# Nanobody replacements at the interface with a bacterial pyruvate dehydrogenase acetyltransferase

The starting design was a 113-residue nanobody (VHH) against the dihydrolipoyllysine-residue acetyltransferase component of a bacterial pyruvate dehydrogenase complex, possibly represented here by one domain. None of these nanobodies was made or assayed; all structures and binding effects are computed predictions.

Target sequence: MTKEITLPRLGETMEEGKISKWIIKEGDSFARGQIIAEIETDKTTVELPALEDGTLKKIVAPEGQDTKVGEVIALVE

Starting nanobody: DVQLQASGGGSVQAGGSLRLSCVASQNLDLFILLGWYRQVPGSQRERVALIVDDVTSYAGSVEGRFTISRDNAKNSIYLQMNNLKPEDSAVYYCRARGPNAYWGQGTQVTVSS

Predicted starting complex, target first:
Amino acid sequence: MTKEITLPRLGETMEEGKISKWIIKEGDSFARGQIIAEIETDKTTVELPALEDGTLKKIVAPEGQDTKVGEVIALVE
Amino acid sequence: DVQLQASGGGSVQAGGSLRLSCVASQNLDLFILLGWYRQVPGSQRERVALIVDDVTSYAGSVEGRFTISRDNAKNSIYLQMNNLKPEDSAVYYCRARGPNAYWGQGTQVTVSS
């Protein structure tokens, strides 16, 4: 079953963020707690951990693109 | 700029079917994400179905009943909705997202019990 990862609110006032780096690539498996991306916010760069085990199917928000909180950034399985 | 024109909504009895269409003013290959969302008054829009390249994803509440598809030659995105339930009643919006994101104007779906 394909699921989505959305850009979470990583700061109290965050409205947008940017994937500065995808740590994993399409086809990679990952474990809950594994860092899968780095997010640049208006205040700092933070690491994004996976909330569940999975496999990265598609990147939706490419590196460098501003993305609003709540938007889909990846499809996983 | 990009325009999305949604159509195909209407009223139907529970158990019935509807097919929504969304015509884009640009080639669909310009967008990484194509999809359908829906909104009930007082709530946020919720994802119903997405296409990212050739991978589809569905909300759990519609999986097995709804099918998203695309026809690049017609610049069109479709949502086939089968076995409709009253809880599927909403305004349905198509979406296309690449560097910029665009919404259609919405089409009302009403399902009577």

Numbering is sequential along each chain, rather than by an antibody scheme. In CDR1, Ile32 and Leu33 covered target Val60, with Leu33 also reaching target Val72. In CDR2, Val52 and Val55 lay against target Lys58 and Leu75, Asp53 formed a salt bridge with that lysine, and Ser57 hydrogen-bonded to the backbone of target Thr2. Leu50 rested on target Glu4, which paired with framework Arg47. In CDR3, Arg95 and Arg97 formed salt bridges with target Glu71, and the Gly98 backbone hydrogen-bonded to target Gln65.

Each mutant was built from, and compared with, the best design so far, called the parent.

## CDR2 and CDR3 contacts

The first replacement, Tyr58Pro, changed a CDR2 residue with no steady target contact. The mutant ranked about level with the parent, which was retained. Pro58 only grazed target Met1, and Val52 lost touch with target Val60, suggesting that position 58 contributed little either way.

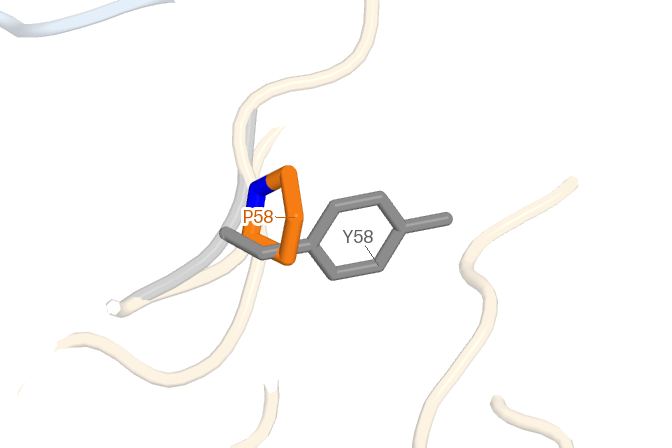
Tyr58Pro, with no target residue near enough to draw; close-ups show old side chains in gray, new ones in orange and target residues in blue. Each close-up shows one of several predicted models, with close polar atoms joined by dashes; only those that persist from model to model count as bonds in the text.

Val52Gly, Ser57Thr and Pro99Lys were made together. Val52 had contacted target Lys58, Val60 and Leu75, Ser57 had bonded to target Thr2, and Pro99 had brushed target Gln65. The mutant ranked worse and was dropped. No reliable binding mode emerged; losing the whole side chain at position 52 may have contributed, but was not tested alone.

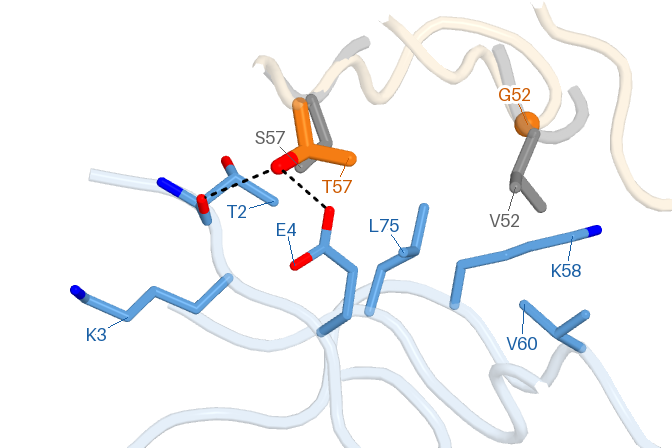
Ser57Thr and Val52Gly, with target Thr2, Glu4, Lys58, Val60 and Leu75.

Arg97Asn replaced the CDR3 arginine that paired with target Glu71 and hydrogen-bonded to the backbone of target Val72. The modelled interface deteriorated sharply, leaving the parent in place. The mutant could not be positioned with confidence, probably because a short, neutral amide supplies neither the charge nor the reach of arginine.

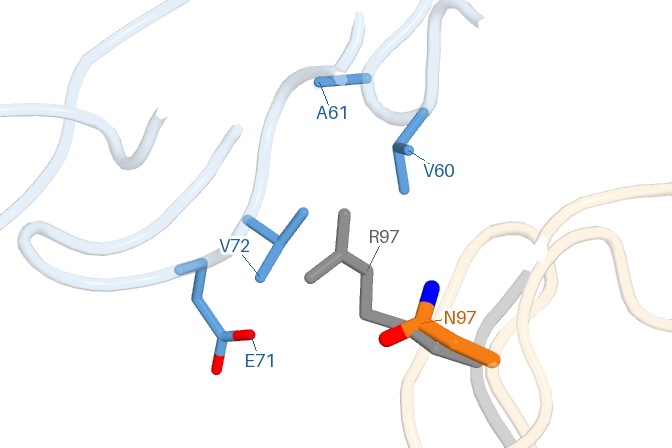
Arg97Asn laid onto the parent's pose, with target Val60, Glu71 and Val72.

Ser57Ile, Arg95Tyr and Arg97Lys altered the serine at target Thr2 and both arginines at target Glu71. This mutant underperformed badly in silico and was discarded. Its placement was uncertain. Lysine preserves charge but lacks arginine's broad hydrogen-bonding head, although either accompanying replacement could also explain the result.

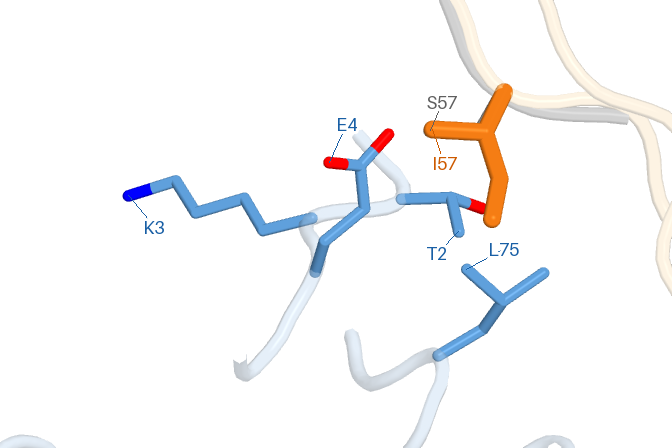
Ser57Ile laid onto the parent's pose, with target Thr2, Glu4 and Leu75.

The next mutant combined Asp53Pro, Asp54Asn and Gly98Asp. Asp53 had paired with target Lys58, Asp54 had skimmed it, and Gly98 had bonded to target Gln65. It ranked far worse, and the parent stood. No dependable pose was found, perhaps because acidic charge was withdrawn from the lysine, or because replacing glycine and introducing proline strained the loops.

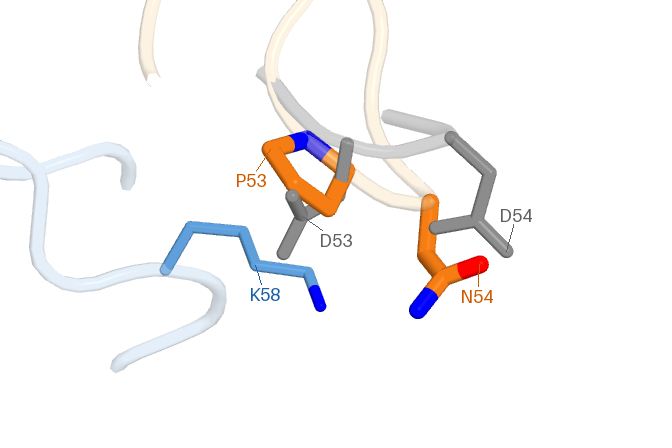
Asp53Pro and Asp54Asn laid onto the parent's pose, with target Lys58.

Arg97Met returned to the residue linking target Glu71 and Val72. The modelled interaction became much weaker, so methionine was not kept. The binding mode was again unresolved. Methionine is long and flexible but uncharged; together with the asparagine result, this suggested that the position needed arginine's charged, hydrogen-bonding tip.

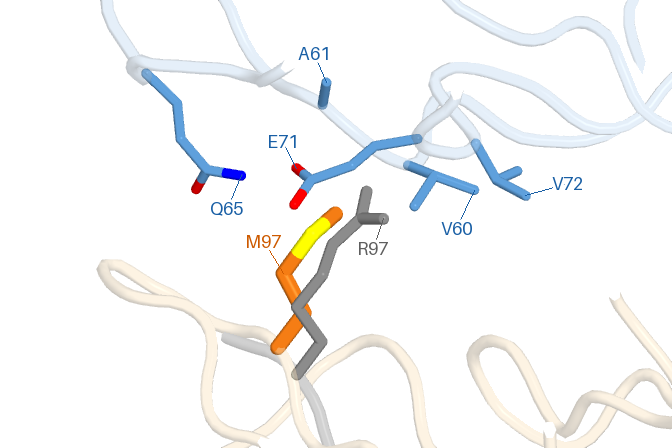
Arg97Met, with target Val60, Gln65, Glu71 and Val72.

Val55Ile, Thr56Ala and Ser57Asn changed consecutive CDR2 residues. Val55 had rested on target Lys58 and Leu75, while Thr56 lightly touched target Thr2 and Ser57 bonded to it. The mutant fell far below the parent in the ranking and was set aside. It had no well-defined pose; added bulk at position 55 or 57 was one possible cause.

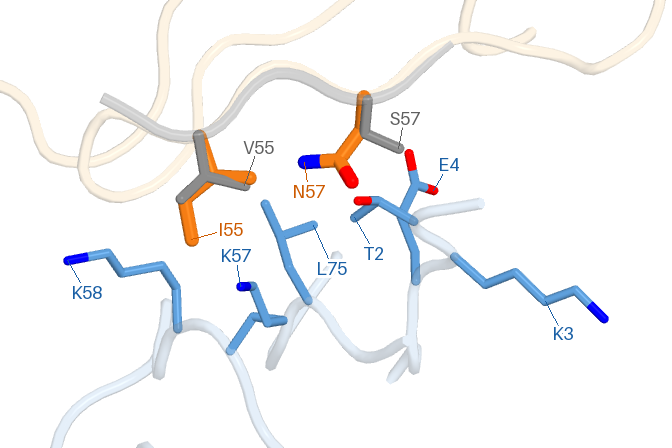
Ser57Asn and Val55Ile laid onto the parent's pose, with target Thr2, Glu4, Lys57, Lys58 and Leu75.

## Contacts around target Val60 and Glu4

Ile32Leu, Leu50Gly and Arg97Thr involved the residues facing target Val60, Glu4 and Glu71, respectively. A large deterioration of the modelled interface followed, and the parent was kept. No trustworthy contacts could be assigned. Losing Arg97 was probably sufficient, given the single replacements there, so little could be learned about the other positions.

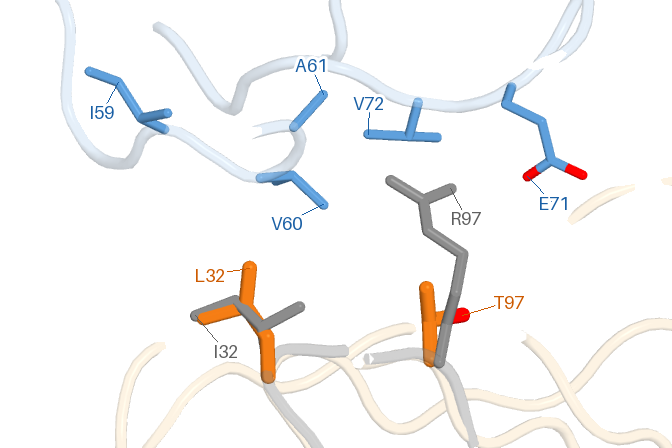
Arg97Thr and Ile32Leu laid onto the parent's pose, with target Val60, Glu71 and Val72.

Val52Leu, Asp53Tyr and Tyr58Lys changed the valine against target Lys58, Val60 and Leu75, the aspartate paired with that lysine, and the tyrosine lacking a steady contact. The mutant ranked far worse and went no further. Its orientation was uncertain, with crowding at position 52 and loss of the salt bridge both plausible causes.

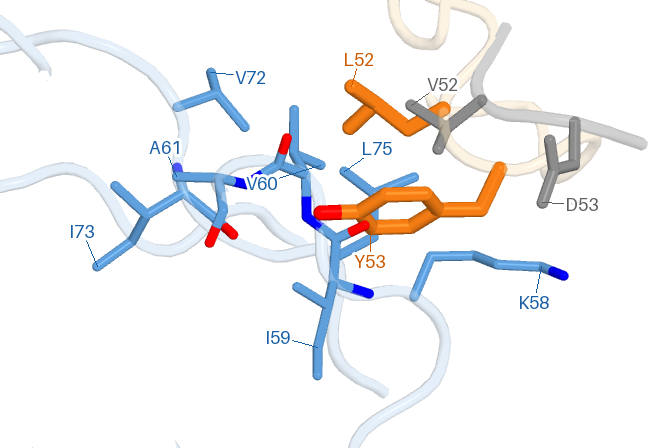
Val52Leu and Asp53Tyr laid onto the parent's pose, with target Lys58, Val60 and Leu75.

Ser57Tyr exchanged only the serine bonded to the target Thr2 backbone. The modelled interaction weakened greatly, and the parent remained. No convincing complex was obtained, suggesting that an aromatic ring did not fit beside the target's N-terminal segment.

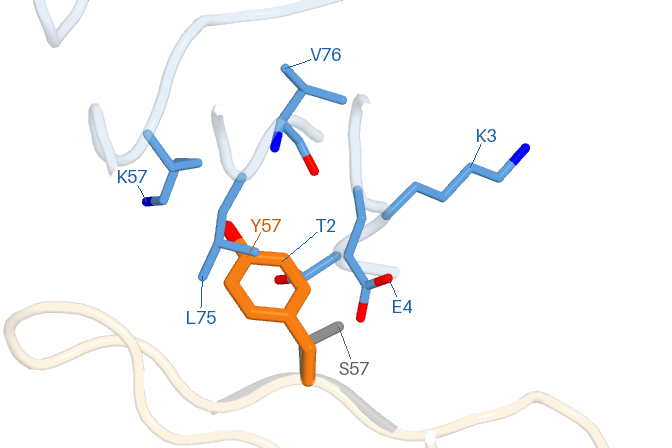
Ser57Tyr laid onto the parent's pose, with target Thr2, Glu4, Lys57 and Leu75.

Leu33Glu replaced the CDR1 leucine lying on target Val60 and Val72. The mutant outperformed the parent in silico and succeeded it. Glu33 only skimmed those valines, while nanobody Leu50 gained target Val72 and nanobody Glu63 reached target Met1. Val52 left target Val60, and Ser57 lost its backbone hydrogen bond. The interface may have settled differently, but these contacts did not clearly explain the gain.

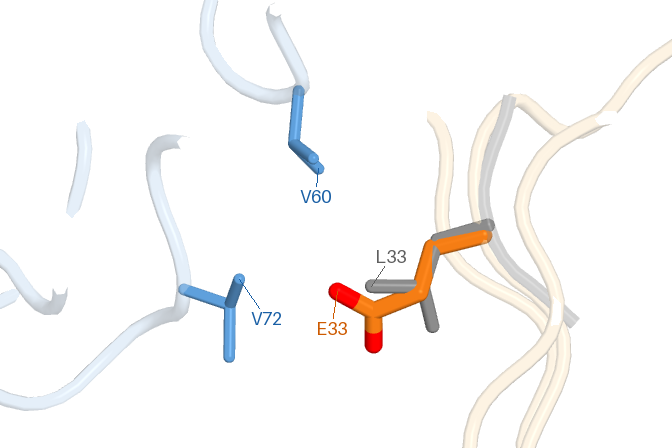
Leu33Glu, with target Val60 and Val72.

## Contacts near target Thr2 and Gln65

Leu50Met, Thr56Ile and Gly98Phe were introduced into the Glu33 parent. There, Leu50 contacted target Glu4 and Val72, while Thr56 and Gly98 grazed target Thr2 and Gln65, respectively. The mutant ranked much worse and was not carried forward. Its pose was unreliable; a large ring in place of glycine may have distorted CDR3, though the effects could not be separated.

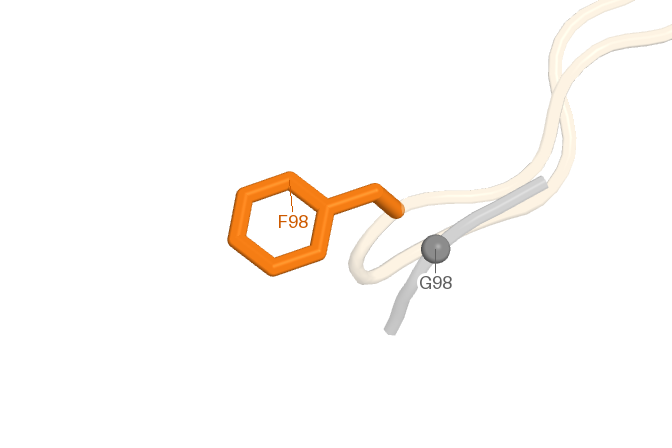
Gly98Phe laid onto the parent's pose, with no target residue near enough to draw.

Ser57Ala removed the hydroxyl from a serine that now touched target Thr2 and Glu4 and hydrogen-bonded to the latter. The modelled interaction became stronger, making this mutant the parent. Ala57 kept only the contact with target Thr2, and Val52 regained target Val60. The hydrogen bond thus appeared dispensable, and a small side chain may have let CDR2 seat better, consistent with the poor results of every mutant carrying a larger residue here.

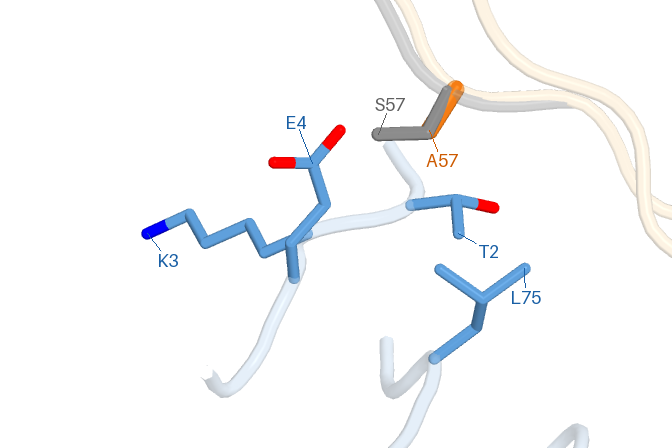
Ser57Ala, with target Thr2, Glu4 and Leu75.

Val52Ala, Gly98Ser and Pro99Ala came next. Val52 had contacted target Lys58, Val60 and Leu75, and both CDR3 residues had brushed target Gln65. The modelled interface improved, and all three replacements were adopted. Ala52 retained only target Val60; Ser98 and Ala99 lightly touched target Gln65 and Asp66, with Ala99 also near target Lys68. Ile32 gained target Gln65, although Glu33 approached the like charge of target Glu71 and Arg47 lay less closely against target Glu4. The loops may have fitted better overall, but no single replacement could be credited.

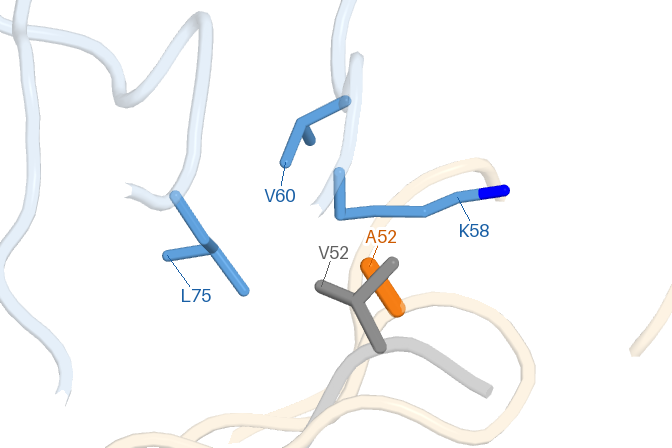
Val52Ala, with target Lys58, Val60 and Leu75.

Ala52Val, Ala57Ser and Ala99Pro restored starting residues in place of the alanines facing target Val60, Thr2 and Gln65, respectively. The mutant underperformed by a wide margin in silico, so the alanines stayed. Val52 recovered its earlier contacts, Ser57 bonded to target Glu4, Arg47 closed on that glutamate, and Pro99 rested on target Gln65. However, Ile32 lost target Val60 and Gln65, and Leu50 lost target Leu75, suggesting that the local gains displaced contacts elsewhere.

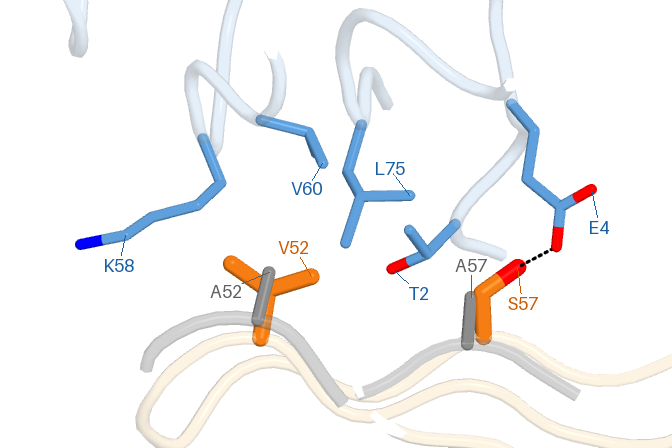
Ala52Val and Ala57Ser, with target Thr2, Glu4, Lys58, Val60 and Leu75.

Glu33Asn, Thr56Leu and Ser98Tyr changed the glutamate near target Glu71, the threonine grazing target Thr2, and the serine skimming target Gln65 and Asp66. The modelled interface deteriorated severely, and the parent was retained. No secure pose emerged. Any relief of charge repulsion may have been outweighed by bulk at position 56 or 98.

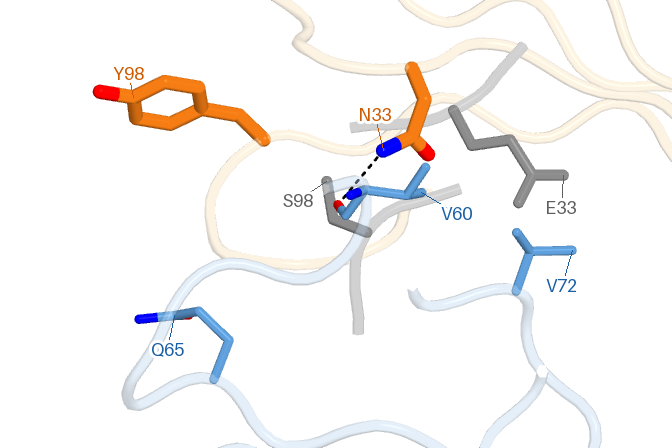
Glu33Asn and Ser98Tyr, with target Val60, Gln65 and Val72.

## The whole interface

The best design carried Leu33Glu, Val52Ala, Ser57Ala, Gly98Ser and Pro99Ala. It ranked far better than the start, with a confidently predicted interface.

Final nanobody: DVQLQASGGGSVQAGGSLRLSCVASQNLDLFIELGWYRQVPGSQRERVALIADDVTAYAGSVEGRFTISRDNAKNSIYLQMNNLKPEDSAVYYCRARSANAYWGQGTQVTVSS

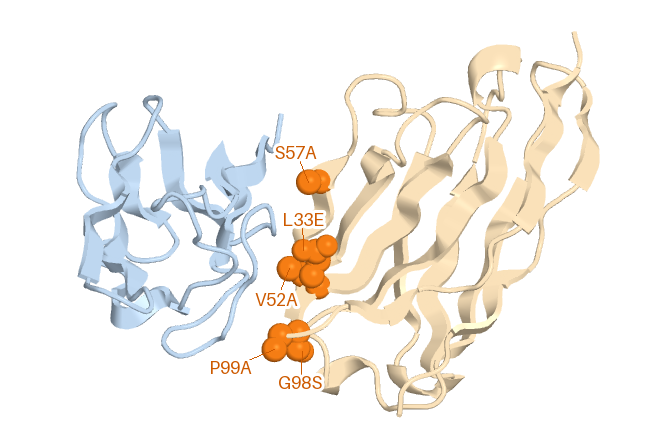
The final complex, with the target pale blue, the nanobody pale orange and side chains that differ from the start as orange spheres.

The predictions favored complementary charges around a compact nonpolar patch. Arg97, engaging target Glu71 and the Val72 backbone, had the clearest support. Arg95 with target Glu71, Asp53 with target Lys58, and Arg47 with target Glu4 also persisted, although none was tested alone. Aliphatic side chains supplied the packing: Ile32 on target Val60 and Gln65, Leu50 on target Glu4 and Leu75, and Val55 on target Lys57, Lys58 and Leu75.

Alanine was favored at nanobody position 57 and, as a group, Ala52, Ser98 and Ala99 were preferred. Glutamate outperformed leucine in silico at position 33 for unclear reasons. The predictions argued against neutral residues at position 97 and bulk at 57 and, less directly, against glycine or leucine at 52, loss of the acid at 53, and aromatic or acidic residues at 98.